The nanobody covered a surface of a CENP-V/GFA domain-containing protein from Halomonadaceae made up of β-strands, adjoining helical segments and loops, with hydrophobic side chains lying among polar ones. All structures and all changes in binding described here came from computation, and none was measured.

Target sequence: MSNGPFYQGDCGCGAVTLMATGAPLGAADCDCPDCCGEDGSATRLLFWPEVSVQFAGGFDELEHHRARHGGEKLRCRRCQEWVLTIHEEAGIMALPAEVLPEMTEPVVDDAALLDRLGHR

Starting binder sequence: QVQLQESGGGLVQAGGSLRLSCAASGSILSIYGMTWYRQAPGKQREWVATMSPEGNTLYASSVEGRFTLSRDNAKNTVYLQMNSLKPEDTAVYYCNLQRYVTMYWGQGTQVTVSS

A model of the two together, with the target as the first chain:
């Protein structure tokens, strides 16, 4: 039984899948060393309460890396794509927007989240 | 400390149904996700279905439409209703509780589907 709207996400290659329920806390574009693309371009992040994100398939395929900002970055070991970053003390998970392709609704920008979570 | 106990496995003919149960210690289903995996002989463990703490469900494509998750929070138990069973569903089924990076596994229950 479903208890409301949710969004399915994946790592791009399909080995890791997850669900995000409800709405994100906010969004921001981040170009810090842990977030930027190879060309230095910013990555759009969606910030979710940790309790709203549930790993589904492929949990054992996740590699854990400590980011410079102190969060725990999770990457799919098969395709090496970034899936999310855990900010445990804050109770927040940061997801690259491409991980949730079904999330097409507008999300309020809140760049202060980057400062709060040590991305800047 | 979390303990899990699966039950409900057995032998069934193709086209039949089984209901698996996963009972967890304590009142934890409201804060943990529950996932079923299965492993057939000689194969890697395969994800089957997940129920989030909020009760949202997601299914592997191989079982969607045939398998249904439900739960009874008063009994701290999640159920996997398996209908229209095929020989390909033969496996040991494991339940798994997960929150964050913490995982607990049950011992597994055998499901065998004869043709």
């Amino acid at each position: 039984m479903s208890n409301g709207p949710f969004y399915q996400g994946d790592c791009g290659c399909g080995a890791v899948t997850l669900m995000a329920t409800g709405a994100p806390l906010g969004a921001a574009d981040c170009d810090c060393p842990d977030c930027c693309g190879e060309d230095g371009s910013a990555t759009r992040l969606l910030f979710w309460p940790e309790v709203s994100v549930q790993f589904a398939g492929g949990f054992d395929e996740l590699e854990h890396h400590r980011a410079r900002h102190g969060g725990e970055k999770l990457r799919c070991r098969r395709c090496q794509e970034w899936v999310l970053t855990i900010h445990e003390e804050a109770g927040i998970m940061a997801l690259p927007a491409e991980v949730l392709p079904e999330m097409t609704e507008p999300v309020v920008d809140d760049a202060a989240l980057l400062d709060r979570l040590g991305h800047r | 400390q979390v303990q899990l106990q699966e039950s409900g496995g057995g032998l069934v003919q193709a086209g039949g149904s089984l209901r698996l149960s996963c009972a967890a210690s304590g009142s934890i289903l409201s804060i943990y996700g529950m996932t079923w995996y299965r492993q057939a002989p000689g194969k890697q463990r395969e994800w089957v279905a997940t129920m989030s703490p909020e009760g949202n469900t997601l299914y592997a494509s191989s079982v969607e439409g045939r398998f249904t998750l439900s739960r009874d929070n008063a009994k701290n138990t999640v159920y996997l209703q398996m209908n229209s069973l095929k020989p390909e569903d033969t496996a040991v089924y494991y339940c798994n509780l997960q929150r964050y990076v913490t995982m607990y596994w049950g011992q597994g229950t055998q499901v065998t589907v004869s043709s």

Residues were numbered sequentially along each chain, not by an antibody scheme. Each mutant was made from and compared with the template, the best design so far, which at first was the starting binder.

Mutant 1, S52→L in CDR2 with Q98→L in CDR3, gave a predicted loss in binding. Binder S52 had grazed target M19, T21 and Q54, while Q98 lay against target F55. Both mutations replaced a hydrogen-bonding side chain with a hydrocarbon, but the mutant could not be placed reliably on the target, so its contacts were unknown.

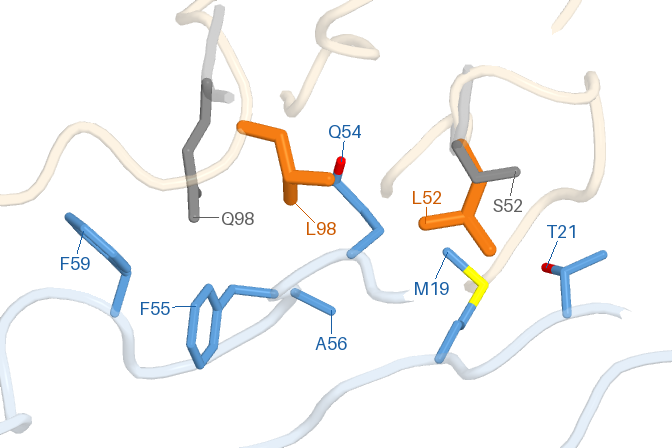
S52→L and Q98→L overlaid on the template pose, with old side chains gray, new ones orange and target residues, including M19, Q54 and F55, blue. Each close-up shows one of several predicted models, with close polar atoms joined by dashes; the discussion ignores those that don't recur across predictions.

Mutant 2 paired G33→Q and T35→L in CDR1, and the result was a predicted loss. The backbone of G33 had hydrogen-bonded to target Q54, and T35 had just reached target F55. No dependable pose emerged. The added bulk may have crowded this close approach to the strand.

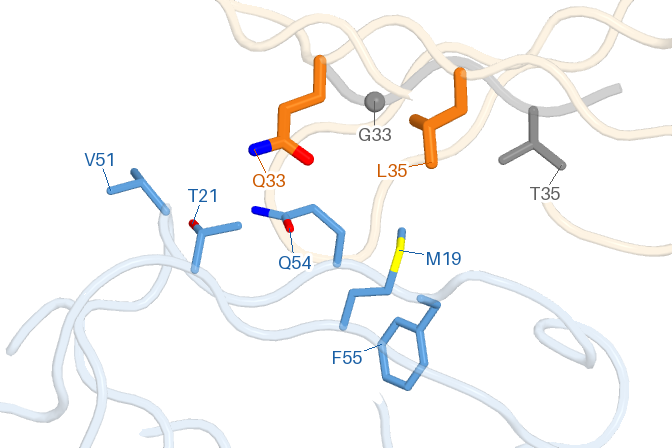
G33→Q and T35→L beside target V51, Q54 and F55.

For mutant 3, G33→D with G55→E and T57→H in CDR2, a loss was predicted. Binder G55 and T57 had only brushed target N3 and F6, respectively. Replacing two flexible glycines with acids could have strained the loops, though the binding mode was too uncertain to tell.

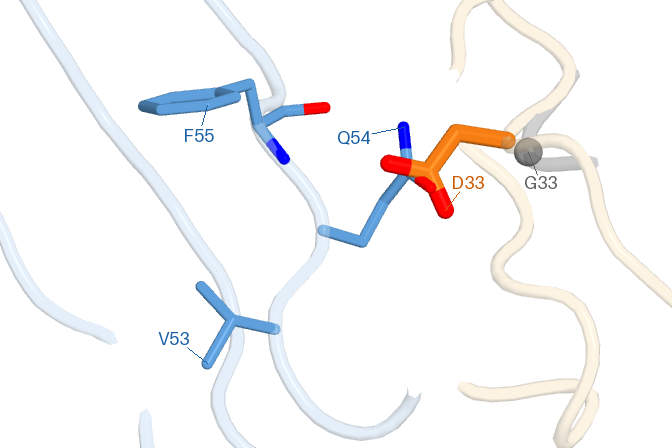
G33→D overlaid on the template pose near target V53, Q54 and F55.

Mutant 4 carried G33→T with E54→R and N56→V in CDR2, and showed a predicted loss. Binder E54 had sat at the fringe of target N3, T21 and S52, and N56 had rested on target F6. The mutations reversed a charge and added two β-branched side chains, whose new contacts could not be established.

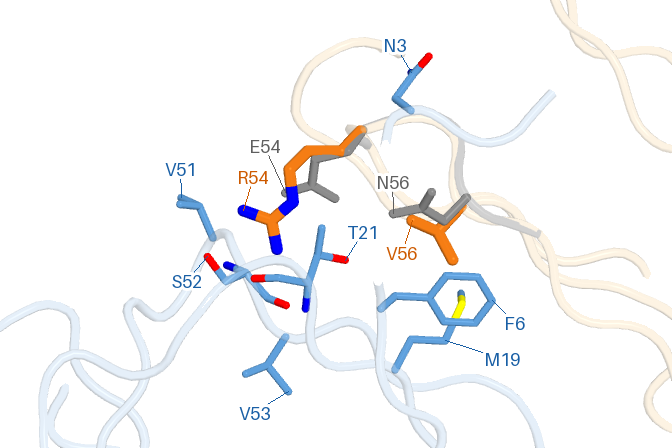
E54→R and N56→V overlaid on the template pose near target N3, F6 and T21.

G33→I, E54→R and N56→S made mutant 5, also a predicted loss, with no trustworthy pose. Serine kept position 56 polar but offered less surface to target F6. Since this mutant shared the charge reversal and the removal of G33 with the previous one, the two did not isolate position 56.

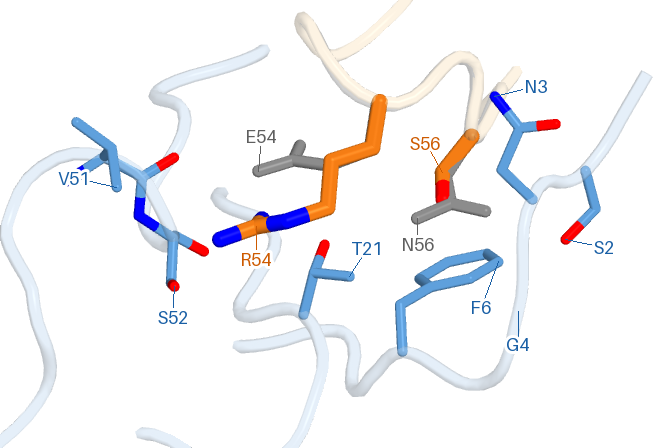
E54→R and N56→S overlaid on the template pose near target N3, F6 and S52.

In mutant 6, the CDR2 mutations E54→Y, N56→V and L58→F led to a predicted loss. L58 had packed against target Q8 and M19. A more hydrophobic loop was apparently not enough in itself, and the model did not settle where the new side chains lay.

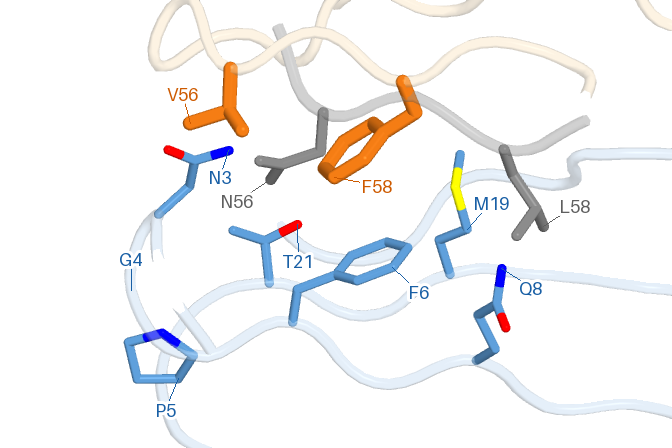
N56→V and L58→F with target F6, Q8 and M19.

Mutant 7, S52→A with E54→D, came out as a predicted loss. It removed a hydroxyl and shortened an acid, both at positions in only marginal contact near target T21. Those contacts did not explain the result, and the mutant's own pose was uncertain.

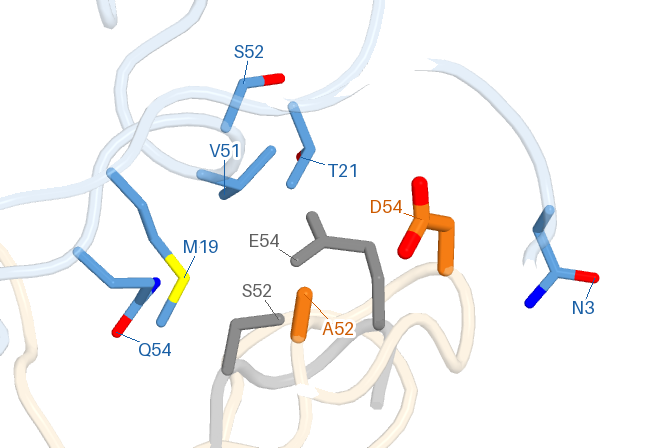
S52→A and E54→D with target N3, M19, T21 and Q54.

With G33→R and L58→F, mutant 8 registered a predicted loss. Arginine can pair with an acid such as the nearby target E50, but there was no reliable structure to support such a bridge. The long side chain may instead have disturbed the backbone hydrogen bond to target Q54.

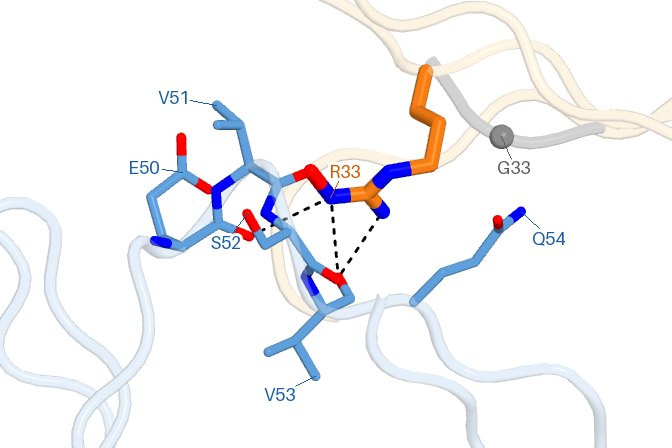
G33→R near target E50, V51 and Q54.

Mutant 9 joined S52→Y to V101→I in CDR3, for a predicted loss. V101 had nestled against target H64 and I86. Both replacements were larger, so crowding was a plausible cause, although the complex could not be modelled with confidence.

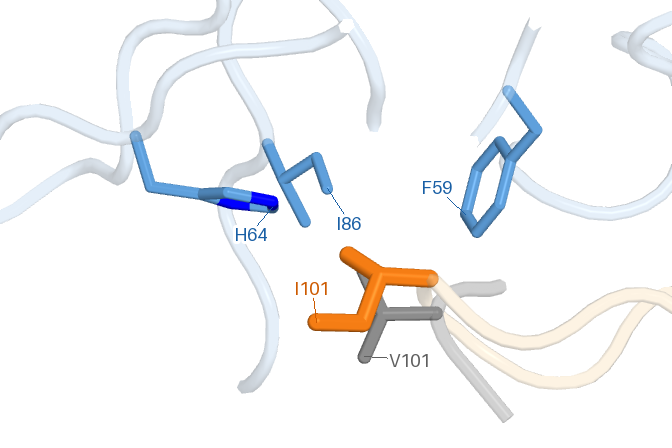
V101→I with target F59, H64 and I86.

N56→W and Q98→M, in mutant 10, produced a predicted loss. The original amides had lain on target F6 and F55, respectively. Tryptophan and methionine often suit aromatic neighbours, but no convincing arrangement was found for this pair.

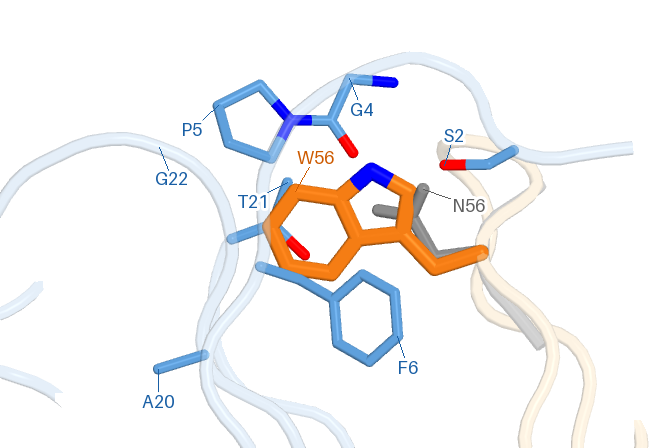
N56→W overlaid on the template pose near target G4, P5 and F6.

Mutant 11 combined T35→S with T50→D in CDR2, and the prediction was a loss. T50 had packed against target A56. Burying a carboxylate beside that methyl group would probably be costly, but the mutant's placement remained unresolved.

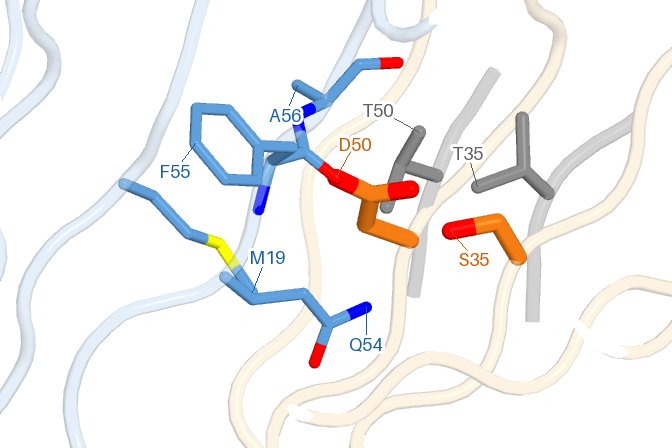
T35→S and T50→D with target Q54, F55 and A56.

Mutant 12 combined Y100→F and V101→A in CDR3, and the prediction was a large gain. Y100 had packed only on target E50. F100 kept that contact, added a backbone hydrogen bond to the same residue and reached target I86, E88, G91 and M93. A101 only skimmed the patch around target H64 and I86 where valine had packed. Dropping the hydroxyl and shrinking the neighbour may together have let the ring settle into a largely nonpolar site.

The whole binder also shifted. Framework Y37 gained a hydrogen bond to the backbone of target F55, framework W47 traded target G57 for M19, and P53 in CDR2 traded target Q54 for V51. Binder N56 left target F6. This mutant became the template.

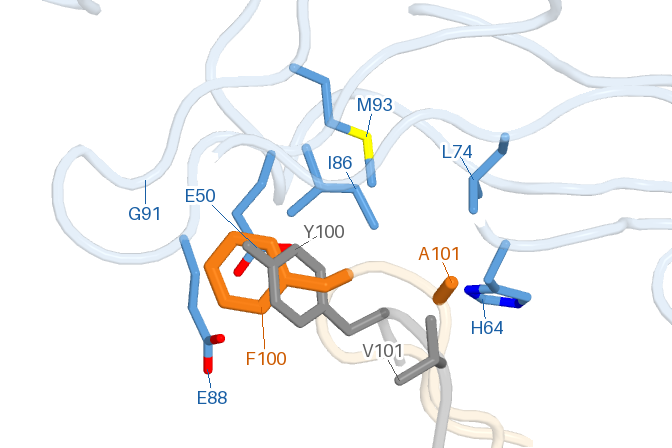
Y100→F and V101→A among target E50, H64, I86, E88, G91 and M93.

Mutant 13, G33→P with L58→Y, gave a predicted gain. In the shifted template, G33 had no stable target contact, whereas proline packed against target V51 and Q54 and may also have stiffened CDR1. L58 had come to lie on target F6, and the broader tyrosine ring covered target G4 and T21 as well. Elsewhere, binder Y37 picked up target A56 and binder Y59 picked up target M1, while P53 left target V51 and Q98 lost a hydrogen bond to target Q54. Both mutations were carried forward.

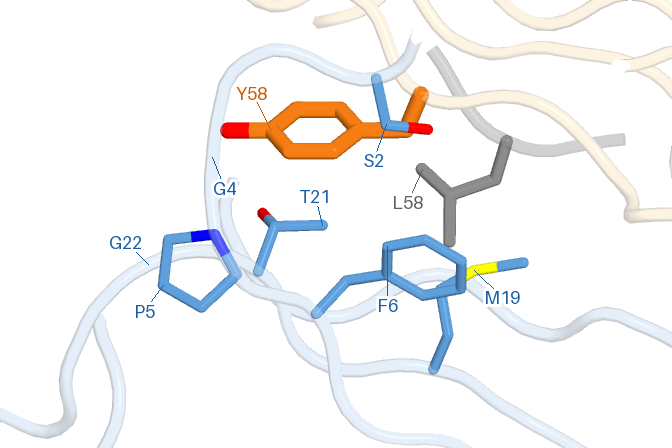
L58→Y with target G4, F6, M19 and T21.

P33→Y and F100→K, in mutant 14, brought a large predicted loss. They removed both the proline lying against target V51 and Q54 and the ring seated by target I86 and M93, and no credible pose remained. Lysine was probably a poor match for that nonpolar surface despite the flanking glutamates, though the bulky tyrosine could have contributed. The template was kept.

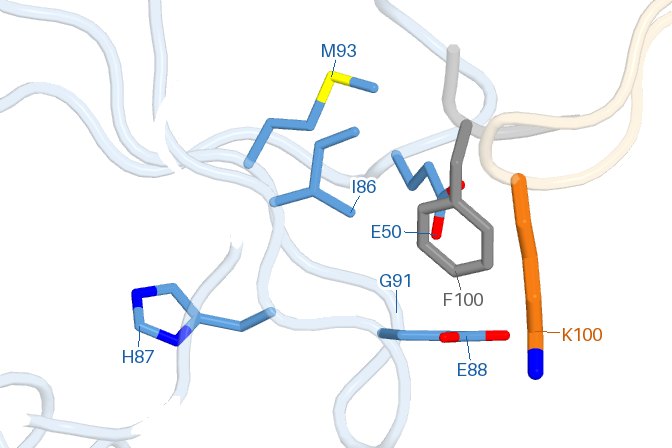
F100→K among target E50, I86, E88 and M93.

For mutant 15, N56→K and Y59→F in CDR2 with F100→W, a loss was predicted. K56 met target N3 as asparagine had, and binder F59 preserved the packing on target M1 and the backbone hydrogen bond to target S2. Binder E64 added a hydrogen bond to that serine. W100 retained most of the phenylalanine's contacts but exchanged target M93 for H87, suggesting that the larger ring fitted less well, although it was not tested alone. None of these mutations was retained.

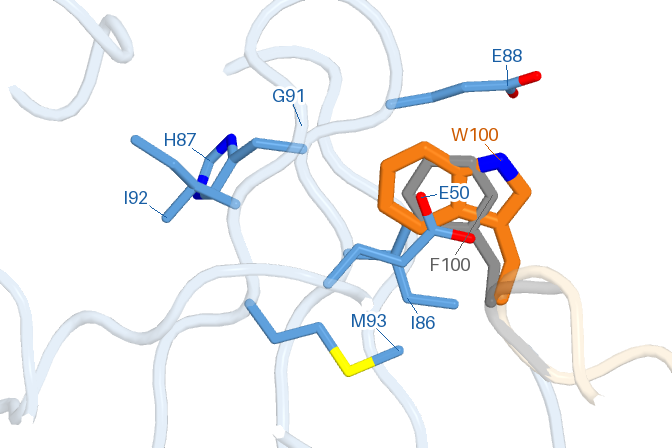
F100→W among target E50, I86, H87, E88 and M93.

Mutant 16 carried T35→L, P53→Y and E54→D, and showed a predicted gain. L35 packed on target Q54, which threonine had scarcely reached, and Y53 lay against target V51 where proline had no lasting contact. Neither acid at binder position 54 engaged the target steadily. Y32 in CDR1 gained packing on target E50, and Q98 gave up a hydrogen bond to the backbone of target V53. The added packing seemed the likeliest explanation. T35→L and E54→D had each appeared in an earlier predicted loss, but with other partners and before the pose shifted. All three mutations entered the template.

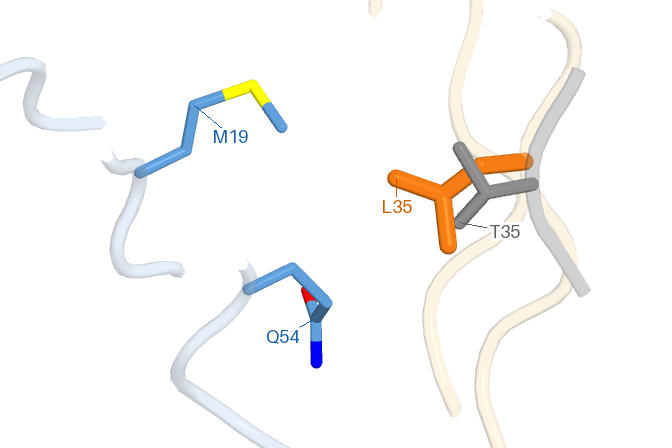
T35→L beside target M19 and Q54.

Mutant 17, Y32→R with S52→A, left predicted binding essentially unchanged. Y32 had hydrogen-bonded to target E50 and packed on both it and target V51, whereas arginine formed a salt bridge to E50. The ion pair may have roughly compensated for the missing ring. A52 added only a glancing contact with target T21, where serine had made no steady one. The template stayed as it was.

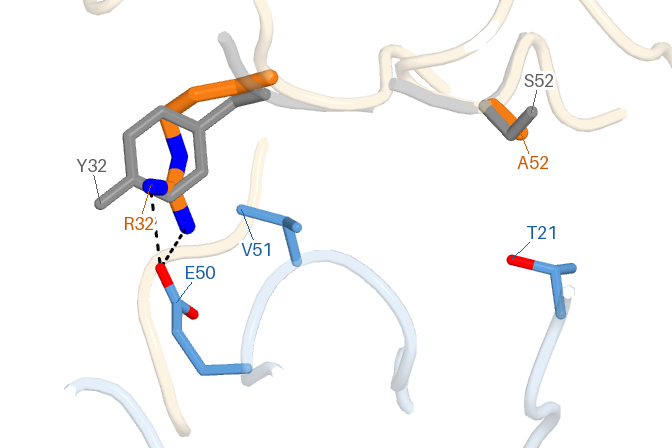
Y32→R and S52→A with target T21, E50 and V51.

The best design was mutant 16, a large predicted gain over the start, with a confidently modelled interface. It carried G33→P, T35→L, P53→Y, E54→D, L58→Y, Y100→F and V101→A.

Final binder sequence: QVQLQESGGGLVQAGGSLRLSCAASGSILSIYPMLWYRQAPGKQREWVATMSYDGNTYYASSVEGRFTLSRDNAKNTVYLQMNSLKPEDTAVYYCNLQRFATMYWGQGTQVTVSS

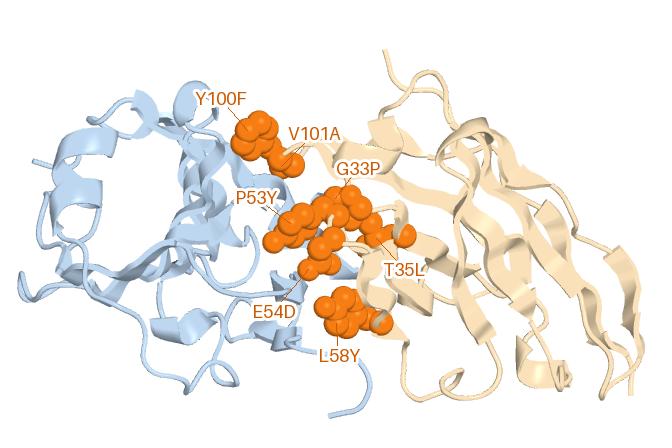
The final complex, with the target pale blue, the binder pale orange and the side chains that differ from the start as orange spheres.

Against this target, the predictions favored a largely aromatic binding face. The biggest advance came from phenylalanine at binder position 100, set against target E50, I86, E88, G91 and M93, together with a small residue at 101. Around target E50, V51 and Q54, the preferred binder offered proline at 33, leucine at 35 and tyrosine at 53, with either tyrosine or arginine at 32 as a partner for the acid. Binder Y58 and W47 covered the patch around target F6. Binder Y37 and Q98 hydrogen-bonded to the backbone of target F55, while Y37, M103 and W105 gathered on target F59.

The predictions disfavored combinations that put lysine or tryptophan at binder position 100, a nonpolar side chain at 98, an acid at 50, or any tested replacement other than proline at 33. Because every mutant carried several mutations, these preferences applied to combinations in a particular pose and remained inferences for any single residue.